User: The target is bacterial dihydrofolate reductase.

Target sequence: MKISIIVAMSNNSVIGFKNGLPWYLSEDLKNFKKTTLNHTVIMGRKTFDSIGKPLKDRKNIVITRNTSLRISGVVVVNSLSEAISMVKIPNEIFIIGGEQIYKSALPLATNLYITRVDGDFDGDAFFPHYDQNEWKEVGREDLISEKKIKFSFLKYERK

Starting minibinder: MTPEEFRRRYGMTFEEAYDRFTAILEEMGDDGLPEEAVEAYLEEYPGLRERLDLLANRARNQVRRWYLQGELSDEEFDEAMSRLYRRFGLR

The two are predicted to dock like this:
């Protein structure tokens, strides 16, 4: 089973600011949709709240300590290991945030899908530090948006 | 800058300044404004620039949310983002 992290981050590892993103990069949102479509997505409660509704055409699992919580169209669990155990078909699952969920997932992850946004941004959520030597770059696409933002789609596999 | 400070300094509210700016944009049409005119107006009213940035960010976040929820096609998303860029004179 592939346990994949998908994340967009700045040069200073920012992944969020005030319940949103500090950049607007339509190419990243399209890449996110294309990559995760028809797969299981796993997220924390704050990330779900920022999206507002389940992601269409994906199995949505939300991790929260509030196990009495019921959300239409969403499987609610209390841990990442519980979320992973509910996946019956050995396919690719995507961890989509937030910061605390990424911290828990990183030791288990087999793949990283990183959008690197060129520049430093103000933020209140950050991607956790990880040892680059544990990861092999298997894909790279360097791009410039219509708004002249430089960014890259990077793919890594755990060595 | 606070709303009271803005009113005292410029003799109008944020909303009044914003309405005047958007009226200028509408008169210039969807082809956009000369960058110089937009910058000159925003330099005269520094608190308005902060207000416009806030409104643009809120609008962009709402369009992003609709896209993630499956309410917009890829084409509709591109069109909405392009309109926001041109309408607000921002990025």
């Amino acid at each position: 089973m592939k346990i994949s992290i998908i994340v967009a981050m700045s040069n200073n590892s920012v992944i969020g600011f005030k319940n949103g993103l500090p950049w607007y990069l339509s190419e990243d949102l399209k890449n996110f949709k294309k990559t995760t479509l028809n797969h299981t997505v796993i997220m924390g409660r704050k990330t779900f709240d920022s999206i507002g509704k389940p992601l269409k055409d994906r199995k949505n699992i939300v991790i929260t300590r509030n196990t009495s919580l019921r959300i239409s169209g969403v499987v609610v669990v209390n841990s990442l290991s519980e979320a992973i155990s509910m996946v019956k078909i050995p396919n690719e699952i995507f961890i989509i945030g937030g910061e605390q969920i990424y911290k828990s997932a990183l030791p288990l992850a087999t793949n990283l899908y990183i959008t690197r946004v060129d520049g430093d941004f103000d933020g209140d959520a950050f991607f956790p530090h990880y040892d680059q030597n544990e990861w092999k770059e298997v894909g790279r696409e360097d791009l410039i948006s219509e708004k002249k933002i430089k960014f890259s789609f990077l793919k890594y596999e755990r060595k | 800058m606070t709303p009271e400070e803005f009113r005292r300094r410029y003799g109008m509210t944020f909303e009044e300044a914003y309405d005047r700016f958007t009226a200028i944009l509408e008169e210039m049409g969807d082809d956009g404004l000369p960058e110089e005119a937009v910058e000159a107006y925003l330099e005269e009213y520094p608190g308005l620039r902060e207000r416009l940035d806030l409104l643009a960010n809120r609008a962009r976040n709402q369009v992003r949310r609709w896209y993630l929820q499956g309410e917009l096609s890829d084409e509709e998303f591109d069109e909405a983002m392009s309109r926001l860029y041109r309408r607000f004179g921002l990025r």

Advisor: All structures and binding changes here come from a computational model, not from measurement.

User: Does p.Arg60Phe + p.Gln69Arg leave the minibinder binding better or worse?

Advisor: Far better, by prediction, so this becomes the working design. Both swaps sit in binder helix 4. Arg60 rests against target Tyr24, whereas Phe60 also reaches Leu21 and Leu29, a hydrophobic patch that plausibly suits a ring. Arg69 keeps glutamine's hydrogen bond to the target's Ile51 backbone and adds packing there, despite the nearby positive Lys53. Binder Asn57 and Asn61 gain bonds to the target's Leu21 backbone. Neither swap can be credited alone.

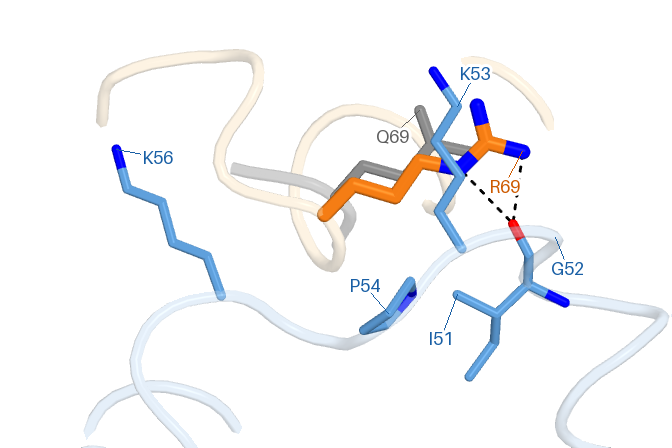
The p.Gln69Arg swap beside target Ile51, Gly52 and Lys53, with the old side chain gray, the new one orange and target residues blue. The close-ups each come from a single predicted structure, whose polar contacts are dashed; the text counts only contacts that most of the models share.

User: How does predicted affinity change with p.Ala56Gly + p.Asp78Glu?

Advisor: It falls, so the working design stays. In binder helix 5, Glu78 preserves the salt bridge to target Lys30 and adds a hydrogen bond to Ser26. Binder position 56 only grazes target Tyr24 either way. These contacts don't explain the drop, though glycine may destabilize helix 4.

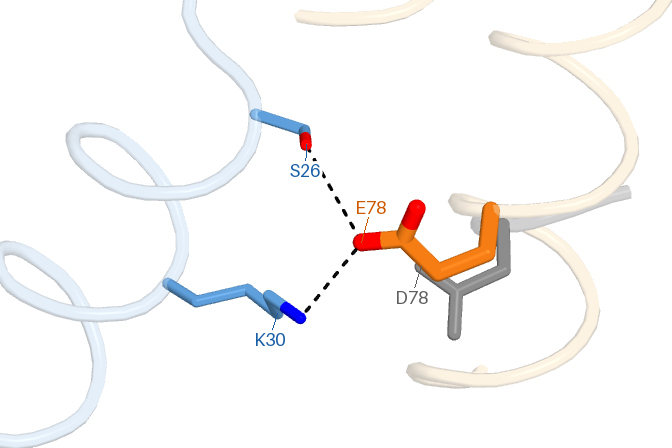
The p.Asp78Glu swap with target Ser26 and Lys30.

User: Would you estimate that p.Asn61Gly + p.Glu71Tyr strengthens, weakens or preserves binding?

Advisor: Weakens it greatly, by this estimate. Glycine gives up Asn61's contact with target Gly20 and its bond to the Leu21 backbone, which binder Asn57 also releases. In a binder loop, Tyr71 replaces a salt bridge to target Lys53 with a hydrogen bond. Either loss could matter.

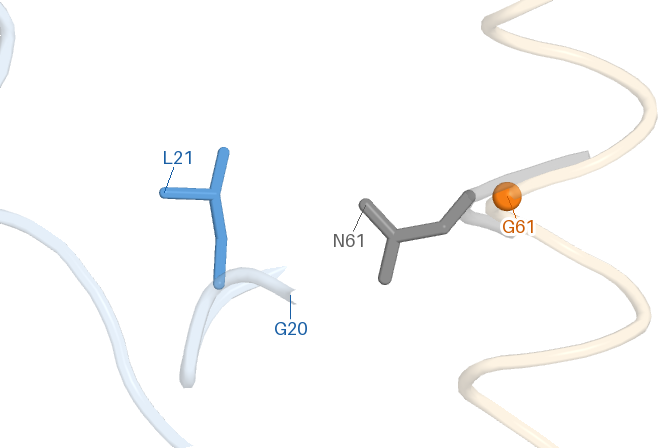
The p.Asn61Gly swap with target Gly20 and Leu21.

User: What's p.Phe77Leu + p.Met81Tyr likely to do to binding?

Advisor: Likely enhance it, the model says, and both helix 5 swaps carry forward. Leu77 still meets target Ser26 and Leu29 but leaves Lys30. Where Met81 reaches only target Ser26, Tyr81 also covers Tyr24, Leu25 and Leu29, and binder Asn57 gains a bond to target Tyr24. The broad ring may fill this surface better.

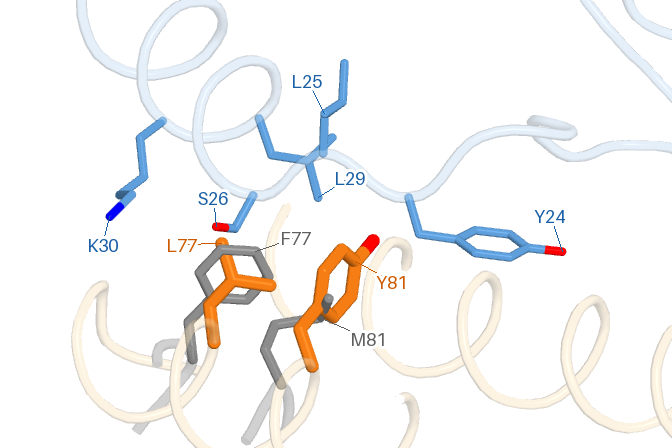
The p.Phe77Leu + p.Met81Tyr swaps with target Tyr24, Leu25, Ser26, Leu29 and Lys30.

User: Does p.Tyr67Glu + p.Asp74Tyr do anything to binding at all?

Advisor: Yes, it sharply weakens predicted binding. In the working design, Tyr67 lies across target Leu29, Lys30 and Lys33, while binder Asp74 pairs with the charge of that Lys33. This candidate can't be placed reliably, so its contacts are unknown. Removing both the ring and the salt bridge is a plausible cause.

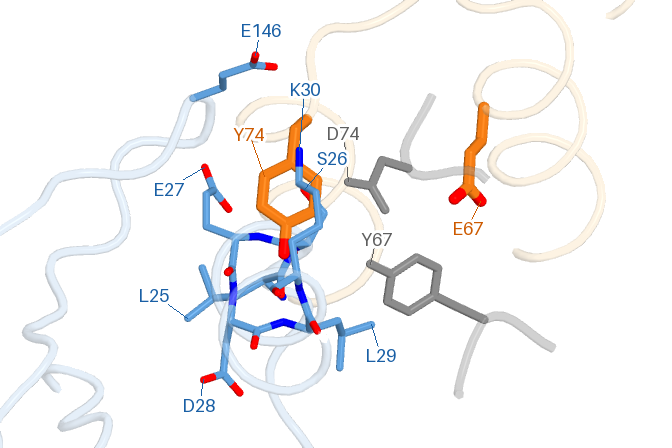
The p.Tyr67Glu + p.Asp74Tyr swaps laid onto the working design's pose, near target Ser26, Leu29 and Lys30.

User: I only have budget for improvements. Does p.Asp53Trp + p.Asn57Val qualify?

Advisor: It doesn't; predicted binding goes down. On binder helix 4, Trp53 reaches target Phe17 and Lys18, where aspartate has no lasting contact. But Val57 cannot make asparagine's hydrogen bonds to target Leu21 and Tyr24, and binder Asn61 shifts its bond from target Leu21 to Asn19. The added packing apparently fails to compensate.

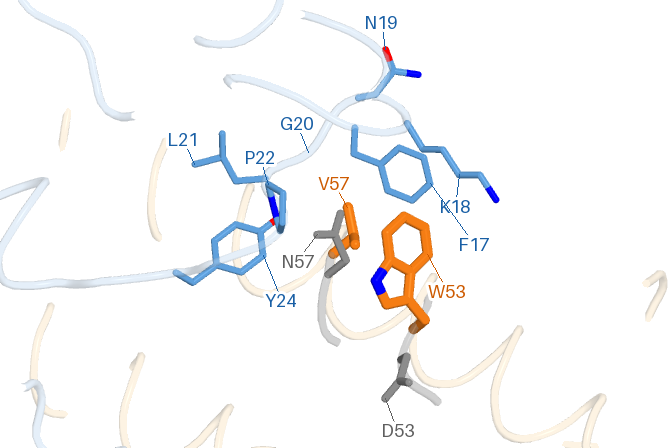
The p.Asp53Trp + p.Asn57Val swaps with target Phe17, Lys18, Leu21 and Tyr24.

User: Is p.Leu68Tyr + p.Tyr81Met better or worse than the working design?

Advisor: Worse, as modelled. Tyr68 retains leucine's contacts with target Phe32 and Ile51, adds Leu29, and bonds through its backbone to target Lys56 and Arg58. Restoring Met81, however, shrinks that position's footprint to target Ser26. This suggests binder Tyr81 matters, although a cost from the bulkier Tyr68 can't be excluded.

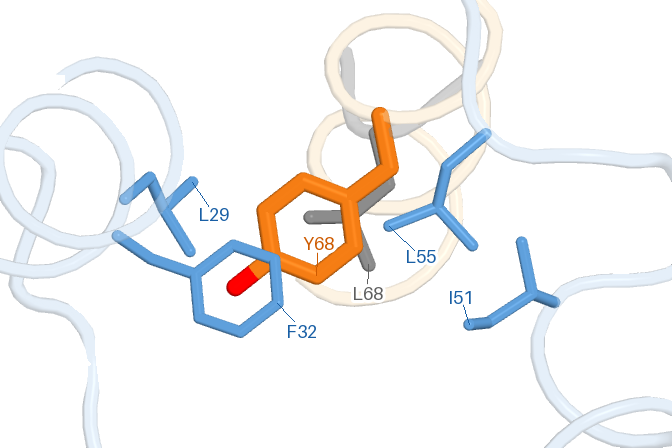
The p.Leu68Tyr swap with target Leu29, Phe32, Ile51 and Leu55.

User: Describe the change in predicted affinity from p.Tyr67Phe + p.Leu68Ile.

Advisor: Predicted affinity holds steady, and neither swap is kept. Like tyrosine, Phe67 covers target Leu29, Lys30 and Lys33, so the hydroxyl looks dispensable. Ile68 stays against target Phe32 and Ile51, adding contact with Leu55 and a backbone bond to Arg58 without evident net benefit.

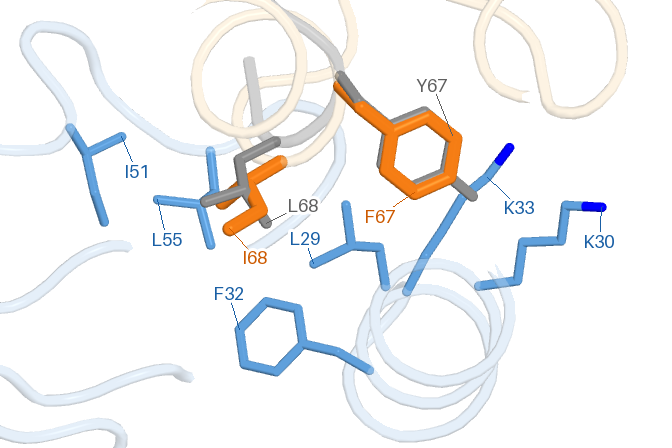
The p.Tyr67Phe + p.Leu68Ile swaps with target Leu29, Lys30, Phe32, Lys33, Ile51 and Leu55.

User: What's your best estimate of the effect of p.Asn57His + p.Gln62Val on binding?

Advisor: It preserves binding, by this estimate, leaving the working design in place. His57 exchanges asparagine's bonds to target Leu21 and Tyr24 for packing and a backbone bond at Phe17, so one polar attachment may substitute for another. Binder position 62 makes no sustained target contact with either side chain.

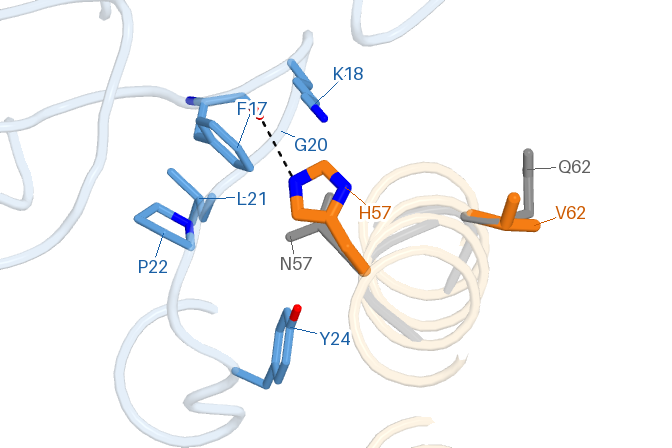
The p.Asn57His + p.Gln62Val swaps with target Phe17, Leu21 and Tyr24.

User: What is p.Arg69Met + p.Tyr81Gln likely to do?

Advisor: It is expected to diminish binding severely. Met69 touches target Gly52 and Lys53 but loses arginine's bond and packing at Ile51. Gln81 merely brushes the target stretch from Tyr24 to Ser26 that tyrosine covers. Binder Asp74 also loses its salt bridge to target Lys33, so the damage appears spread over both helices.

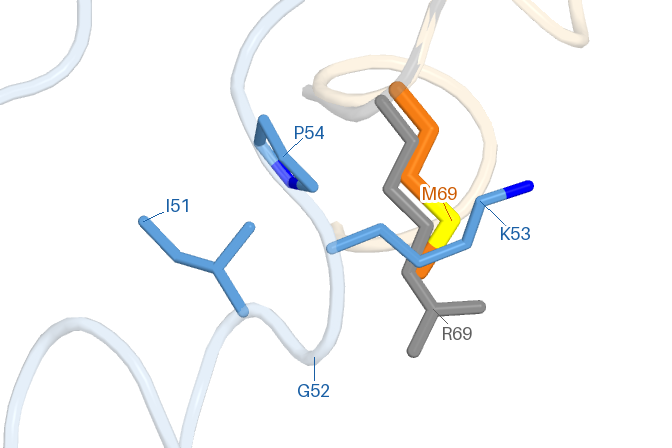
The p.Arg69Met swap with target Ile51, Gly52 and Lys53.

User: Does p.Gly70Tyr + p.Tyr85Glu affect binding at all?

Advisor: Yes, computed binding is much weaker. The binder's loop residue Gly70 hardly meets target Lys56, while Tyr70 lies against it and Lys33, Leu37, Asp57 and Arg58. Glu85 gains a salt bridge to target Lys147 but forfeits tyrosine's packing and backbone bond at Tyr24. That loss may outweigh the gains, or the loop may need glycine's flexibility.

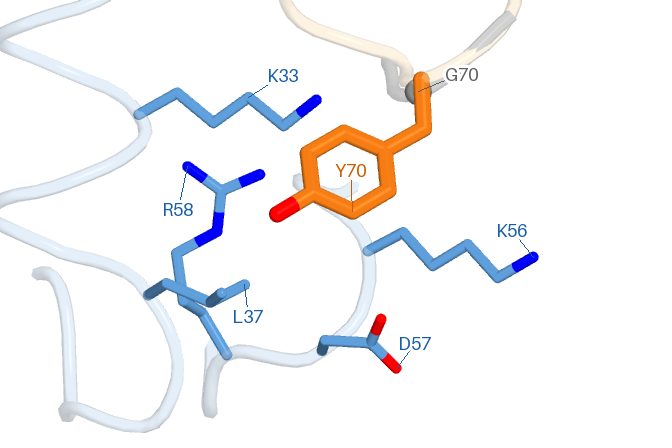
The p.Gly70Tyr swap with target Lys33, Leu37, Lys56, Asp57 and Arg58.

User: If I only pay for stronger binding, does p.Tyr67Gln + p.Leu90Phe qualify?

Advisor: It doesn't; predicted binding drops steeply. There is no dependable placement from which to read new contacts. Binder Leu90 only skims target Tyr24 beforehand, so suspicion falls on removing the Tyr67 ring from target Leu29, Lys30 and Lys33. That fits the glutamate and phenylalanine candidates, though none isolates position 67.

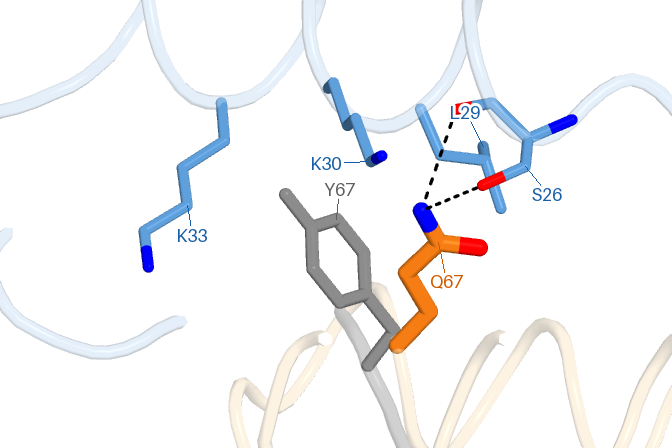
The p.Tyr67Gln swap with target Ser26, Leu29, Lys30 and Lys33.

User: Tell me whether p.Phe60Met + p.Arg69Tyr binds better or worse.

Advisor: Far worse, by prediction. The local contacts don't explain it: Met60 still meets target Tyr24, and Tyr69 keeps the bond to the target's Ile51 backbone. The cost may be indirect, since binder Asn57 loses packing with target Tyr24, binder Arg65 leaves target Ser50, and binder Asp74 loses its bridge to target Lys33.

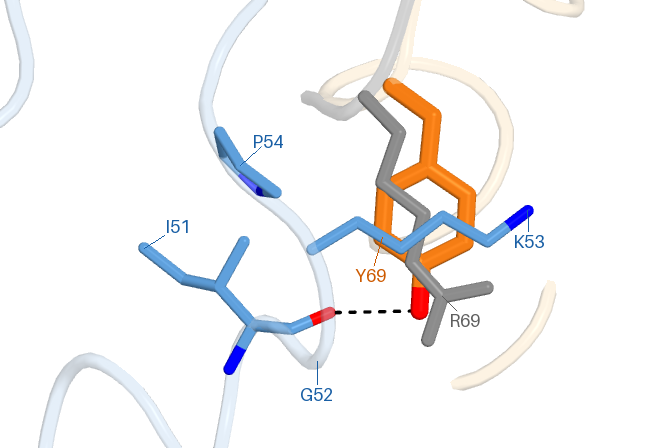
The p.Arg69Tyr swap with target Ile51, Gly52 and Lys53.

User: What happens to predicted affinity with p.Arg64Met + p.Asp78Ser?

Advisor: It stays about level, so the working design is unchanged. Met64 rests on target Leu21 and Leu29 just as arginine does, suggesting that chain packing matters more than charge here. Ser78 gives up the bond to target Ser26 and trades the Lys30 salt bridge for a hydrogen bond, which seems tolerable.

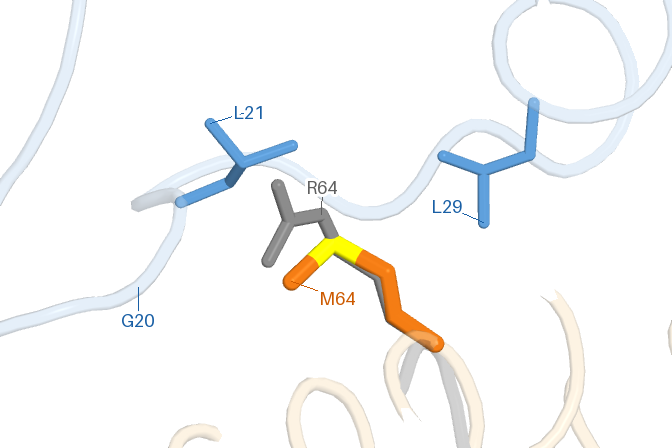
The p.Arg64Met swap with target Gly20, Leu21 and Leu29.

User: What's the likely effect of p.Phe14Leu + p.Ala56Leu?

Advisor: It is predicted to enhance binding greatly, making this the working design. Position 14, in binder helix 2, has no stable target contact before or after, and Leu56 lacks even alanine's faint touch on target Tyr24. Binder Leu77 picks up target Lys30, while binder Tyr85 loses packing with target Tyr24. These contacts don't account for the gain; better packing within the binder is one possibility.

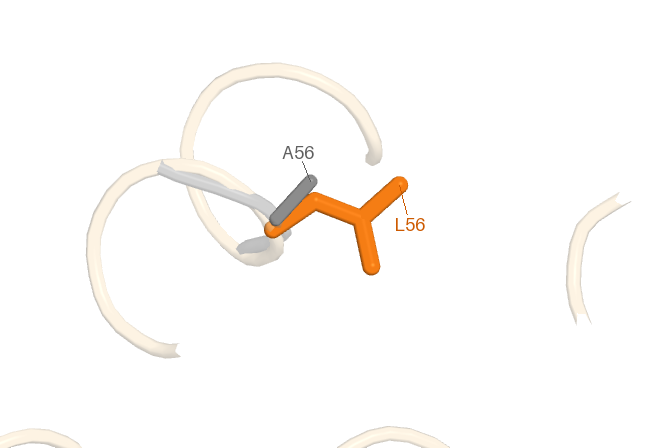
The p.Ala56Leu swap, with no target residue near enough to draw.

User: Does p.Phe60Tyr + p.Asp78Lys earn a place in a budget reserved for improvements?

Advisor: No; modelled binding goes far down. Tyr60 meets target Tyr24 as phenylalanine does. Lys78 abandons aspartate's partners, target Ser26 and Lys30, for a salt bridge to Glu146. Binder Leu77 also slips off target Lys30, and binder Tyr85 loses its bond to target Tyr24. Positive charge beside that lysine may be responsible, though the added hydroxyl could contribute.

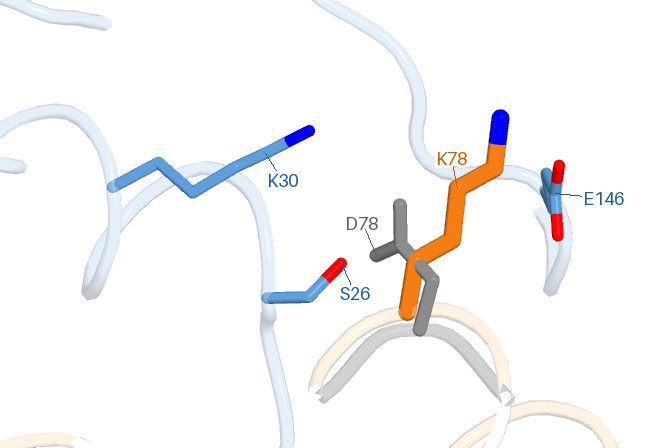
The p.Asp78Lys swap with target Ser26, Lys30 and Glu146.

User: Which candidate ranks best overall?

Advisor: The one carrying p.Phe14Leu + p.Ala56Leu + p.Arg60Phe + p.Gln69Arg + p.Phe77Leu + p.Met81Tyr, which is predicted to bind far better than the start.

Its sequence: MTPEEFRRRYGMTLEEAYDRFTAILEEMGDDGLPEEAVEAYLEEYPGLRERLDLLLNRAFNQVRRWYLRGELSDEELDEAYSRLYRRFGLR

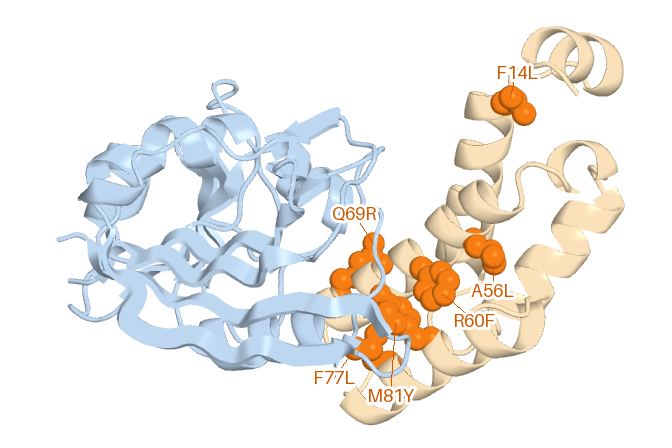
The whole final complex, with the target pale blue, the binder pale orange and side chains that differ from the start as orange spheres.

User: What does this target want from a binder?

Advisor: The predictions favor an interface carried by binder helices 4 and 5, although paired swaps make each preference an inference. They favor rings at binder positions 60, 67, 81 and 85, along the target stretch from Tyr24 to Lys33, with leucine at binder 77 and leucine or isoleucine at 68, against target Phe32 and Ile51. Binder position 64 accepts a long side chain, charged or neutral.

Around that core, they favor hydrogen-bonding side chains at binder 57 and 61, arginine at 69, and acids at 71 and 74 facing target lysines, with aspartate or serine at binder 78. Leucines at binder 14 and 56 help as a pair without steady target contact.

They disfavor replacing the rings with glutamate, glutamine or methionine, putting glycine into helix 4, enlarging binder Gly70, and placing positive charge at binder 78.